# Reshaping a nanobody against Streptomyces 6-phosphogluconolactonase

The target is 6-phosphogluconolactonase from Streptomyces: MRFDLVHLGLGPDGHTASLVPRDPVLEVSDRLVALTTPYMGHQRMTLTYPALARAQQVLWLITGADKREPLSRLVAGDRSIPAGRVEAAASLVLADAAAGQGPARVDAQSPARP

The starting nanobody, numbered sequentially like the target, is: DVQLVESGGGLVQPGGSLRLSCAASGDISSIDTYGWYRQAPGKQRELVATIYSSGSTNYADSVKGRFTISRDNAKNTVYLQMNSLRPEDTAVYYCNAKRYLGPYVYSIYWGQGTLVTVSS

The predicted pose of the binder on its target:
Amino acid sequence: MRFDLVHLGLGPDGHTASLVPRDPVLEVSDRLVALTTPYMGHQRMTLTYPALARAQQVLWLITGADKREPLSRLVAGDRSIPAGRVEAAASLVLADAAAGQGPARVDAQSPARP
Amino acid sequence: DVQLVESGGGLVQPGGSLRLSCAASGDISSIDTYGWYRQAPGKQRELVATIYSSGSTNYADSVKGRFTISRDNAKNTVYLQMNSLRPEDTAVYYCNAKRYLGPYVYSIYWGQGTLVTVSS
């Protein structure tokens, strides 16, 4: 099974789907769906990185000021956060103004654009 | 939409040179930036070089003077010329393209990477 388009959000800790930081689910490579470790007495079901890699395109919908830092890391391709490890060849990022005013970046200090 | 295919990686001795290529295809007329990123084992992916549609370039401090990003518009190919290679340059190198549709709206494209190993 393959997906044409997958819609993803971004948590303030950099997670997406239920691919949460430091959970063993981040290392699942042989299944398309897996359970996380329990959090507050509940396991969550998530698509794994292999499942997300089957998407032809990813749409990121990102809102809120608490997303500024992880959004800048996502756009930079930072694999130290769970969202940055999503292997999509193509993605579209839609952010609101609150999320879009992230920390200064090296490529944001580039020469003037046409 | 946009596809990026890297090539030119390989094994090279310290002090050697390699040229990486990134062939871009699809709807590429409005791409605002191309870039090269690299990721060494156990490290975060880092920006190496950027080339803008204006022709302007930018480089990470660790590669200034040794690496050159360039572009051949007739071939729709972006290059990274890597000279004076060091073992710490060992990484998977990724081509990236971005289209800015507005201040908070981006299309982002990645290639699958090409491995560069610098070892004696």

Every structure and every change in binding here is a prediction, not a measurement.

## CDR2 and the far end of CDR3

The binder's Tyr52, in CDR2, hydrogen-bonds to the target's Asp107 backbone and to Ser110, which it also rests against. Does Y52N help or hurt predicted binding? Neither, so the starting design remains the incumbent, our best so far. Asn52 finds no lasting partner, suggesting that those bonds contribute little in this pose.

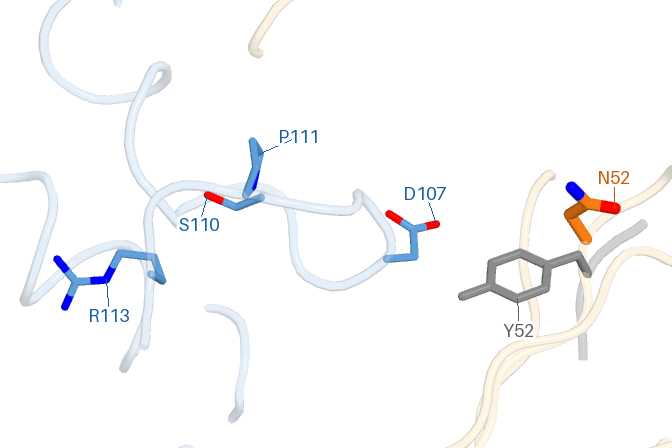
Y52N, with the old side chain gray, the new one orange, and target residues including Asp107 and Ser110 blue. Throughout, dashed lines are the polar contacts of just the one model drawn; some don't hold up in repeat predictions, and the text doesn't count them.

Y52S/S56I replaces the same tyrosine and enlarges nearby Ser56, which has no stable target contact. What is the computed outcome? No meaningful shift. The binder repositions, with Ser52 grazing target Asp107 and Ile56 left unengaged.

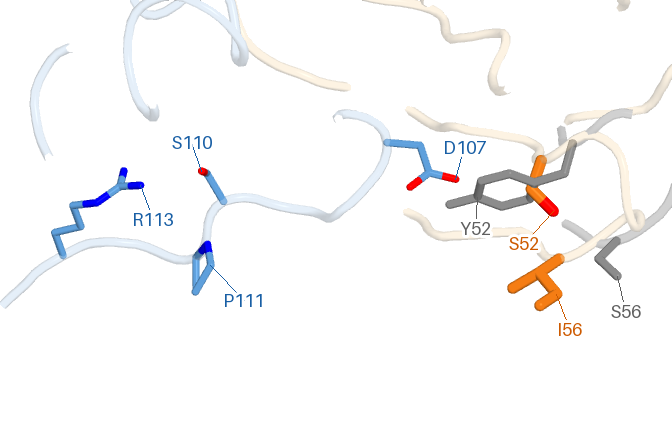
Y52S/S56I beside target Asp107, Ser110, Pro111 and Arg113.

Y52F keeps the ring but removes the hydroxyl available to target Asp107 and Ser110. Is the target held more firmly? No, just about as firmly, by prediction. Phe52 lies against target Gln109, apparently an even trade.

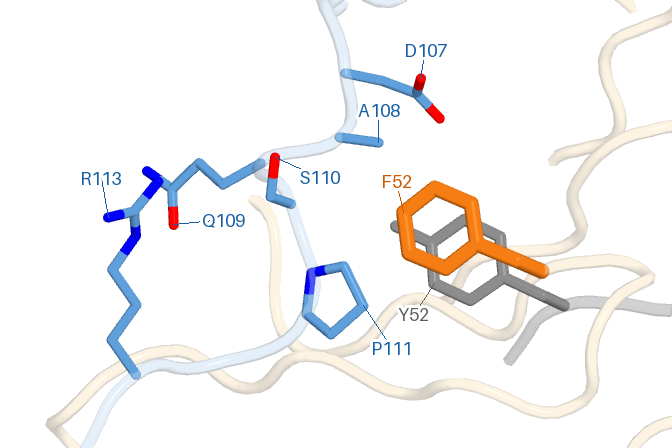
Y52F along the target stretch from Asp107 to Pro111.

S56G/Y109P changes the idle Ser56 and CDR3's Tyr109, which leans on target Ala90. Is this a gain in affinity? No, predicted affinity falls, and the incumbent stays. The variant cannot be placed reliably. Proline may distort the backbone between binder Ile108 and Trp110, both of which hydrogen-bond to the target's main chain, though its effect is not isolated.

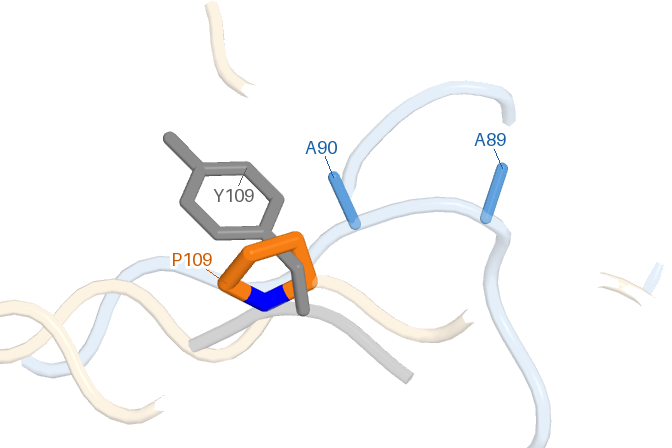
Y109P beside target Ala89 and Ala90.

Y52F/S56G removes the hydroxyl near target Ser110 and the unengaged side chain at binder position 56. Does the binder attach better? No, it is modelled to attach about as before. Phe52 meets target Gln109 and Pro111, while Gly56 stays free. Since glycine is tolerated here, proline looks the likelier culprit in the previous variant.

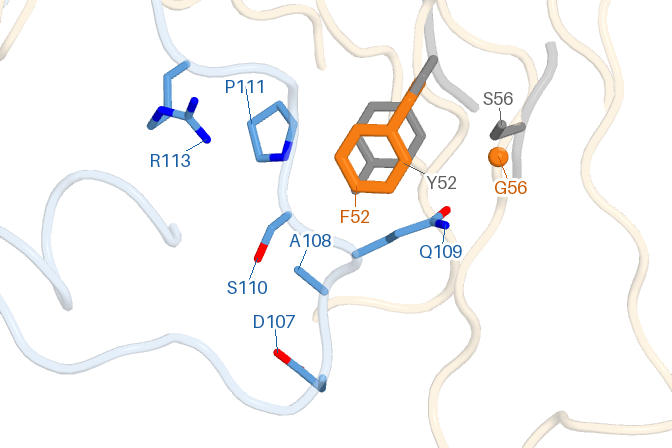
Y52F/S56G with target Asp107, Gln109, Ser110 and Pro111.

## The CDR3 strand and the loops beside it

In S54D/I108L, the binder's Ser54 starts without a partner, while Ile108 touches target Val75 and Val93 and pairs backbones with Ser91. What is the expected effect? Enhanced binding, making this the new incumbent.

Leu108 keeps the same contacts and Asp54 makes no steady ones. Elsewhere, binder Tyr100 reaches target Pro103 and binder Tyr104 reaches target Gly102, while some packing by the binder's Tyr52 and Lys98 disappears. The contacts do not clearly explain the gain.

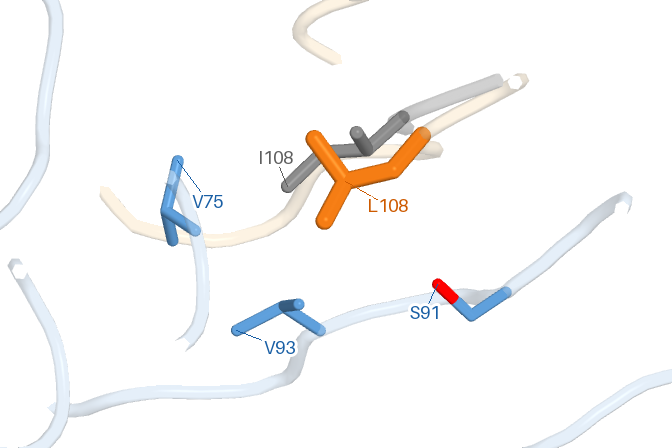
I108L with target Val75, Ser91 and Val93.

S56A/V105N/Y106F alters a serine that brushes target Arg105, a valine against target Leu94, and a tyrosine against target Val75, Val93 and Gln101. Does the trio help or hurt? It helps predicted binding, and all three mutations carry forward.

Asn105 still touches Leu94 and adds a hydrogen bond to the target's Ala95 backbone. Phe106 keeps both valines and its backbone pairing with Val93, and Ala56 still only skims Arg105. Binder Leu108 slips off Val75. The added bond may secure the strand, and phenylalanine may better suit the greasy patch, but the credit cannot be divided.

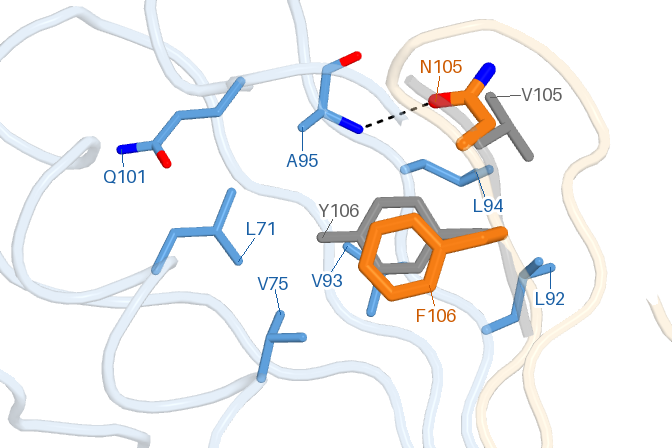
V105N/Y106F with target Val75, Val93, Leu94 and Ala95.

The incumbent's Asp54 now forms a salt bridge with target Arg105. D54N/F106Y neutralizes it and restores the hydroxyl beside target Val75 and Val93. What happens to computed binding? It drops, and the incumbent stands.

The pose moves, and Asn54 merely grazes target Pro111. Tyr106 retains the phenylalanine's contacts, but binder Tyr100 leaves target Pro103. Losing the charge pair is a plausible cause, although the hydroxyl may also carry a cost.

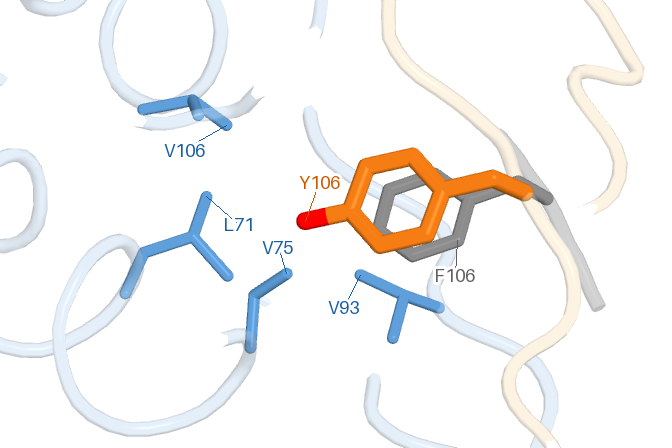
F106Y among target Leu71, Val75, Val93 and Val106.

G102S/S107L changes two CDR3 residues: Gly102, with no settled contact, and Ser107, only just reaching target Ser91 and Leu92. Is the target bound more firmly? Yes, according to the prediction, and this variant becomes the incumbent.

Leu107 settles against target Leu92, binder Tyr52 picks up target Ala108, and Ser102 remains unengaged. Burying leucine against leucine probably helps, though neither mutation is tested alone.

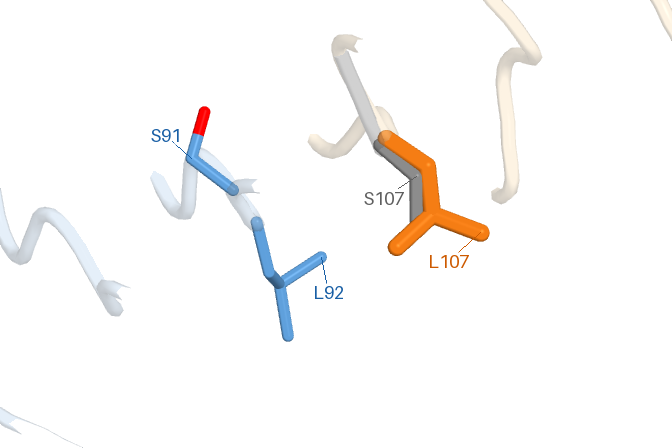
S107L opposite target Ser91 and Leu92.

A56F/Y100V enlarges an alanine lightly touching target Arg105 and Pro111. It also shrinks Tyr100, which covers target Gly102 and Pro103 and hydrogen-bonds to the glycine's backbone. Does affinity improve? No, predicted affinity falls sharply.

Phe56 reaches target Arg113 in a shifted pose, but Val100 loses hold and binder Asp54 loses its salt bridge. Valine may be too short to reach the target loop, or the new ring may displace CDR2.

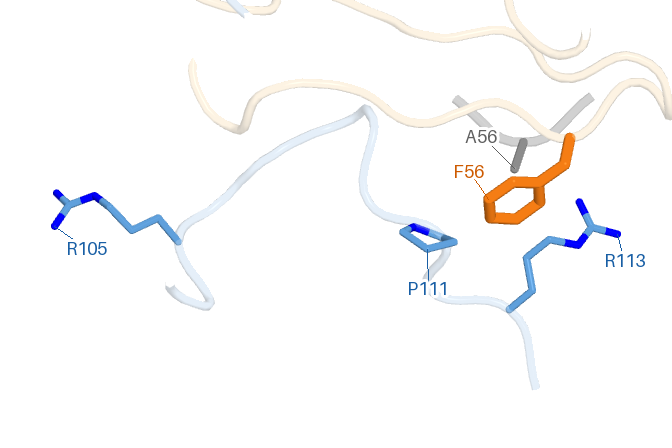
A56F near target Arg105, Pro111 and Arg113.

The binder's Tyr104 pairs backbones with target Ala95 and lies along the following loop, while its Phe106 covers target Val75 and Val93. Does Y104D/F106Y attach better? No, it is predicted to attach far less well, with no dependable pose. A small charged aspartate probably cannot replace the broad ring, though F106Y may share the blame.

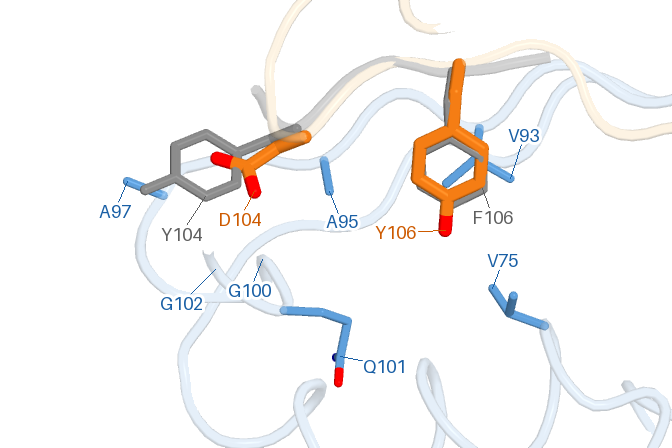
Y104D/F106Y with target Val75, Val93, Ala95, Ala97 and Gly100.

N58Y/K98I/L108Y replaces an asparagine resting on target Asp107, a lysine skimming target Val75, and a leucine backbone-paired with target Ser91. What effect should we expect? Greatly diminished binding in the model, so the incumbent holds. No trustworthy arrangement emerges. A bulky tyrosine might crowd the paired strands, but there are no contacts to identify the cause.

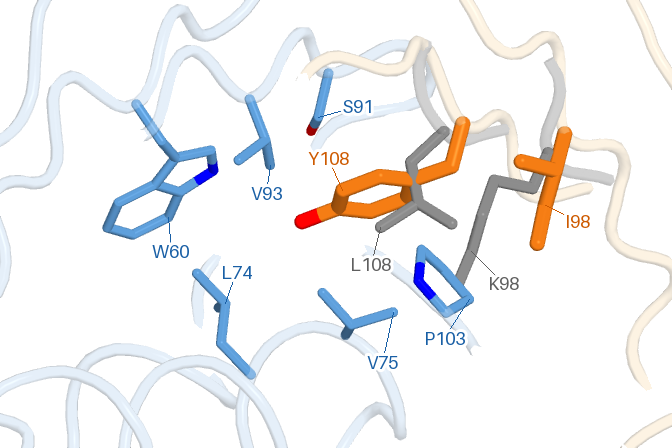
K98I/L108Y with target Trp60, Val75, Ser91 and Val93.

## The CDR loops and the target's C-terminal tail

The binder's Pro103 makes only glancing contact with the target's Gly102 and Pro103. Does P103W help or hurt? It helps computed binding and joins the incumbent.

Trp103 presses against both of those residues, along with target Val106 and the stretch from Pro111 to Pro114. Binder Ser53 gains a hydrogen bond to target Asp107, although binder Tyr104 loses its backbone bond to target Ala95. This lone mutation earns the credit, probably because its large ring gives the target's tail a surface to fold around.

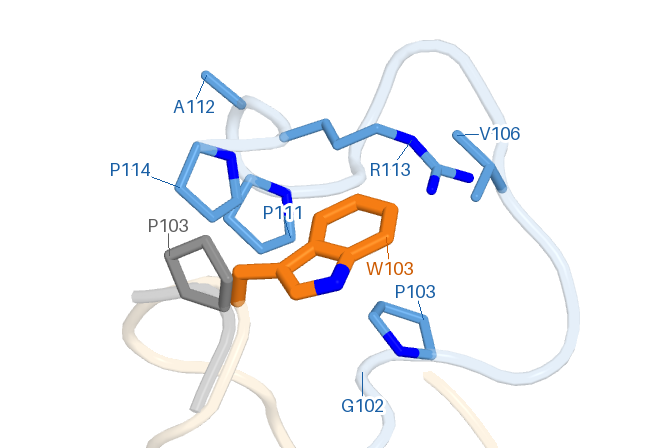
P103W with target Gly102, Pro103, Val106 and Pro111 through Pro114.

Over in CDR1, Ser29 scarcely reaches target Gln109. What is the outcome of S29F? No meaningful shift in predicted binding, so it is not kept. Phe29 finds no lasting contact, suggesting that a ring adds little without a surface to meet.

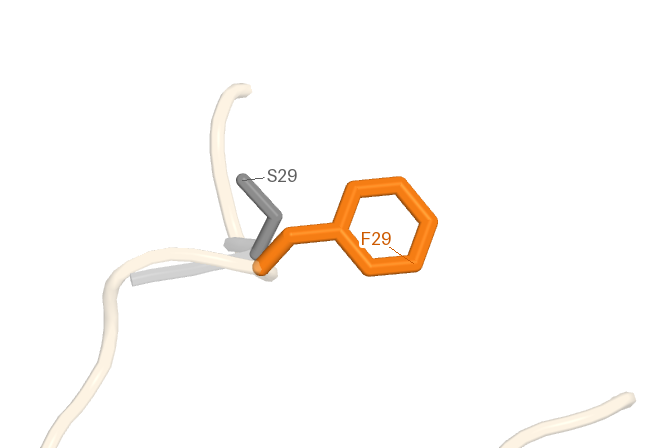
S29F, with no target residue near enough to draw.

The incumbent's Tyr52 and Asp54 both lean on target Arg105, with the aspartate also forming its salt bridge and sitting near the like-charged target Asp107. Does Y52F/D54T hold the target more firmly? No, far less firmly, the model predicts.

The binder shifts, Phe52 moves onto Asp107, and Thr54 disengages. Hydrogen bonds from binder Ser53 and Tyr100 vanish too. Y52F alone was neutral earlier, which points toward the lost salt bridge, but that comparison involved different contacts.

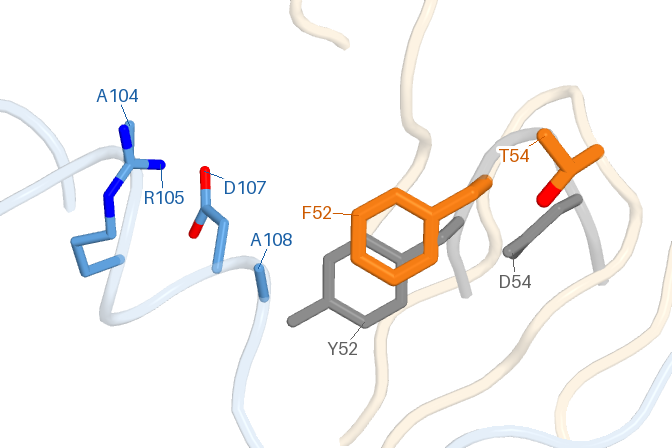
Y52F/D54T beside target Ala104, Arg105, Asp107 and Ala108.

Y52G strips away the whole side chain lying against target Arg105. Is this a gain-of-affinity mutation? No, it greatly reduces predicted affinity.

Gly52 just brushes target Gln109. Binder Asp54 loses Arg105, and target Asp107 trades binder Ser53 for Lys98 and Tyr100. The ring, dispensable in the starting design, now seems to support the CDR2 contacts around Arg105. Glycine's flexibility may also loosen the loop.

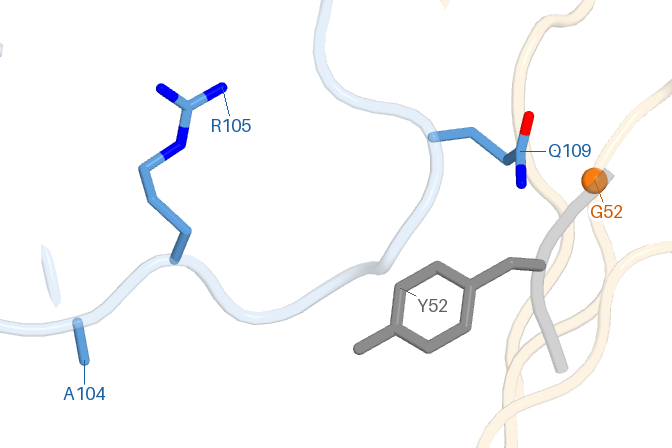
Y52G near target Ala104, Arg105 and Gln109.

S53E/Y104H changes the serine bonded to target Asp107 and the tyrosine spanning target Ala95 to Ala97, Gly100, Gln101 and Pro114. Does the binder attach better? No, modelled attachment is much poorer.

Glu53 has no stable partner, and His104 keeps only the Ala95 to Ala97 stretch. Repulsion between glutamate and Asp107, the smaller ring's shorter reach, or both could be responsible.

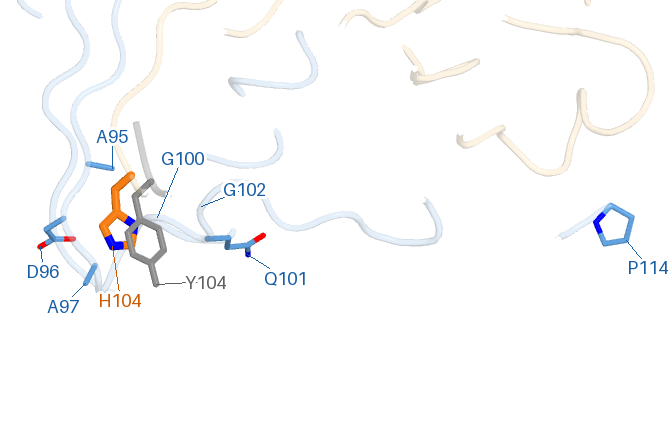
Y104H with target Ala95 through Ala97, Gly100, Gln101 and Pro114.

Y100Q/F106R/Y109P replaces three binder rings: Tyr100 on target Gly102, Pro103 and Pro111; Phe106 on target Val75 and Val93; and Tyr109 on target Ala90. What is the expected effect? Much weaker binding, and the variant is set aside. Its position on the target is uncertain. Lost aromatic packing, a charge on a nonpolar patch and a proline amid backbone bonds are all plausible causes.

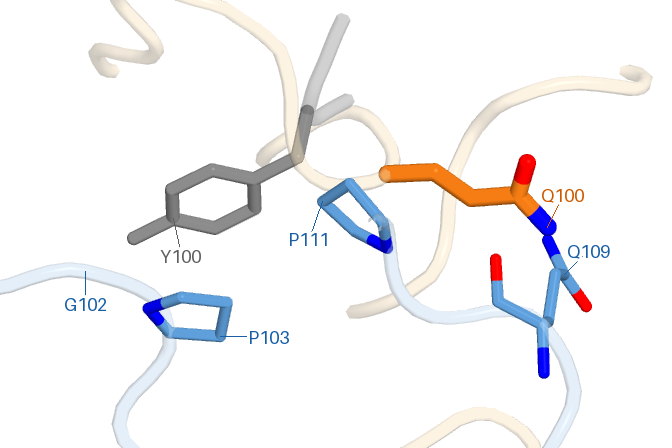
Y100Q, laid onto the earlier design's pose, with target Gly102, Pro103, Gln109 and Pro111.

## What this target wants

The best design carries S54D/S56A/G102S/P103W/V105N/Y106F/S107L/I108L. It has a confidently modelled interface and is predicted to bind far better than the start.

Its sequence is: DVQLVESGGGLVQPGGSLRLSCAASGDISSIDTYGWYRQAPGKQRELVATIYSDGATNYADSVKGRFTISRDNAKNTVYLQMNSLRPEDTAVYYCNAKRYLSWYNFLLYWGQGTLVTVSS

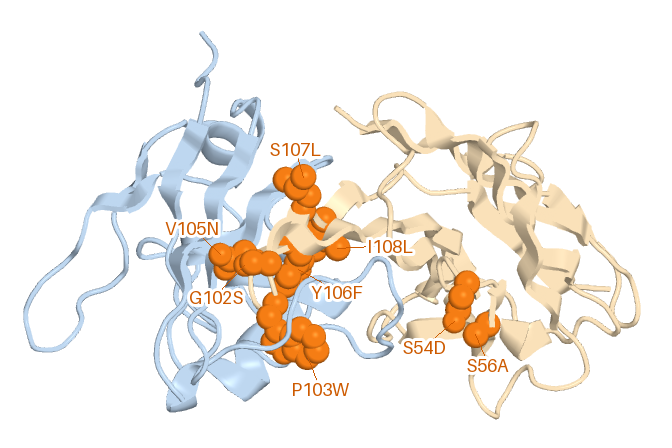
The whole final complex, with the target pale blue, the binder pale orange and the mutated side chains as orange spheres.

The predictions favor a CDR3 that runs along the target's strand, with backbone bonds from binder positions 106, 108 and 110 to target Val93, Ser91 and Ala89. Nonpolar side chains suit this surface: binder Phe106 and Leu108 at target Val75, Leu107 at target Leu92, and framework Trp110 at target Ala76. Binder Asn105 adds a polar link to the target's Ala95 backbone.

Against the target's loop and tail, they favor large aromatics at binder positions 100, 103 and 104, with the cleanest evidence for Trp103. In CDR2, they favor a ring at 52 and a negative charge at 54 facing target Arg105, plus a small hydrogen-bonding residue at 53 facing target Asp107.

They disfavor glycine at binder position 52 once that network forms. With less certainty, because the mutations come in combinations, they also argue against shrinking the rings at 100 and 104, neutralizing 54, adding charge at 53 or 106, placing bulky rings at 56 or 108, and putting proline at 109.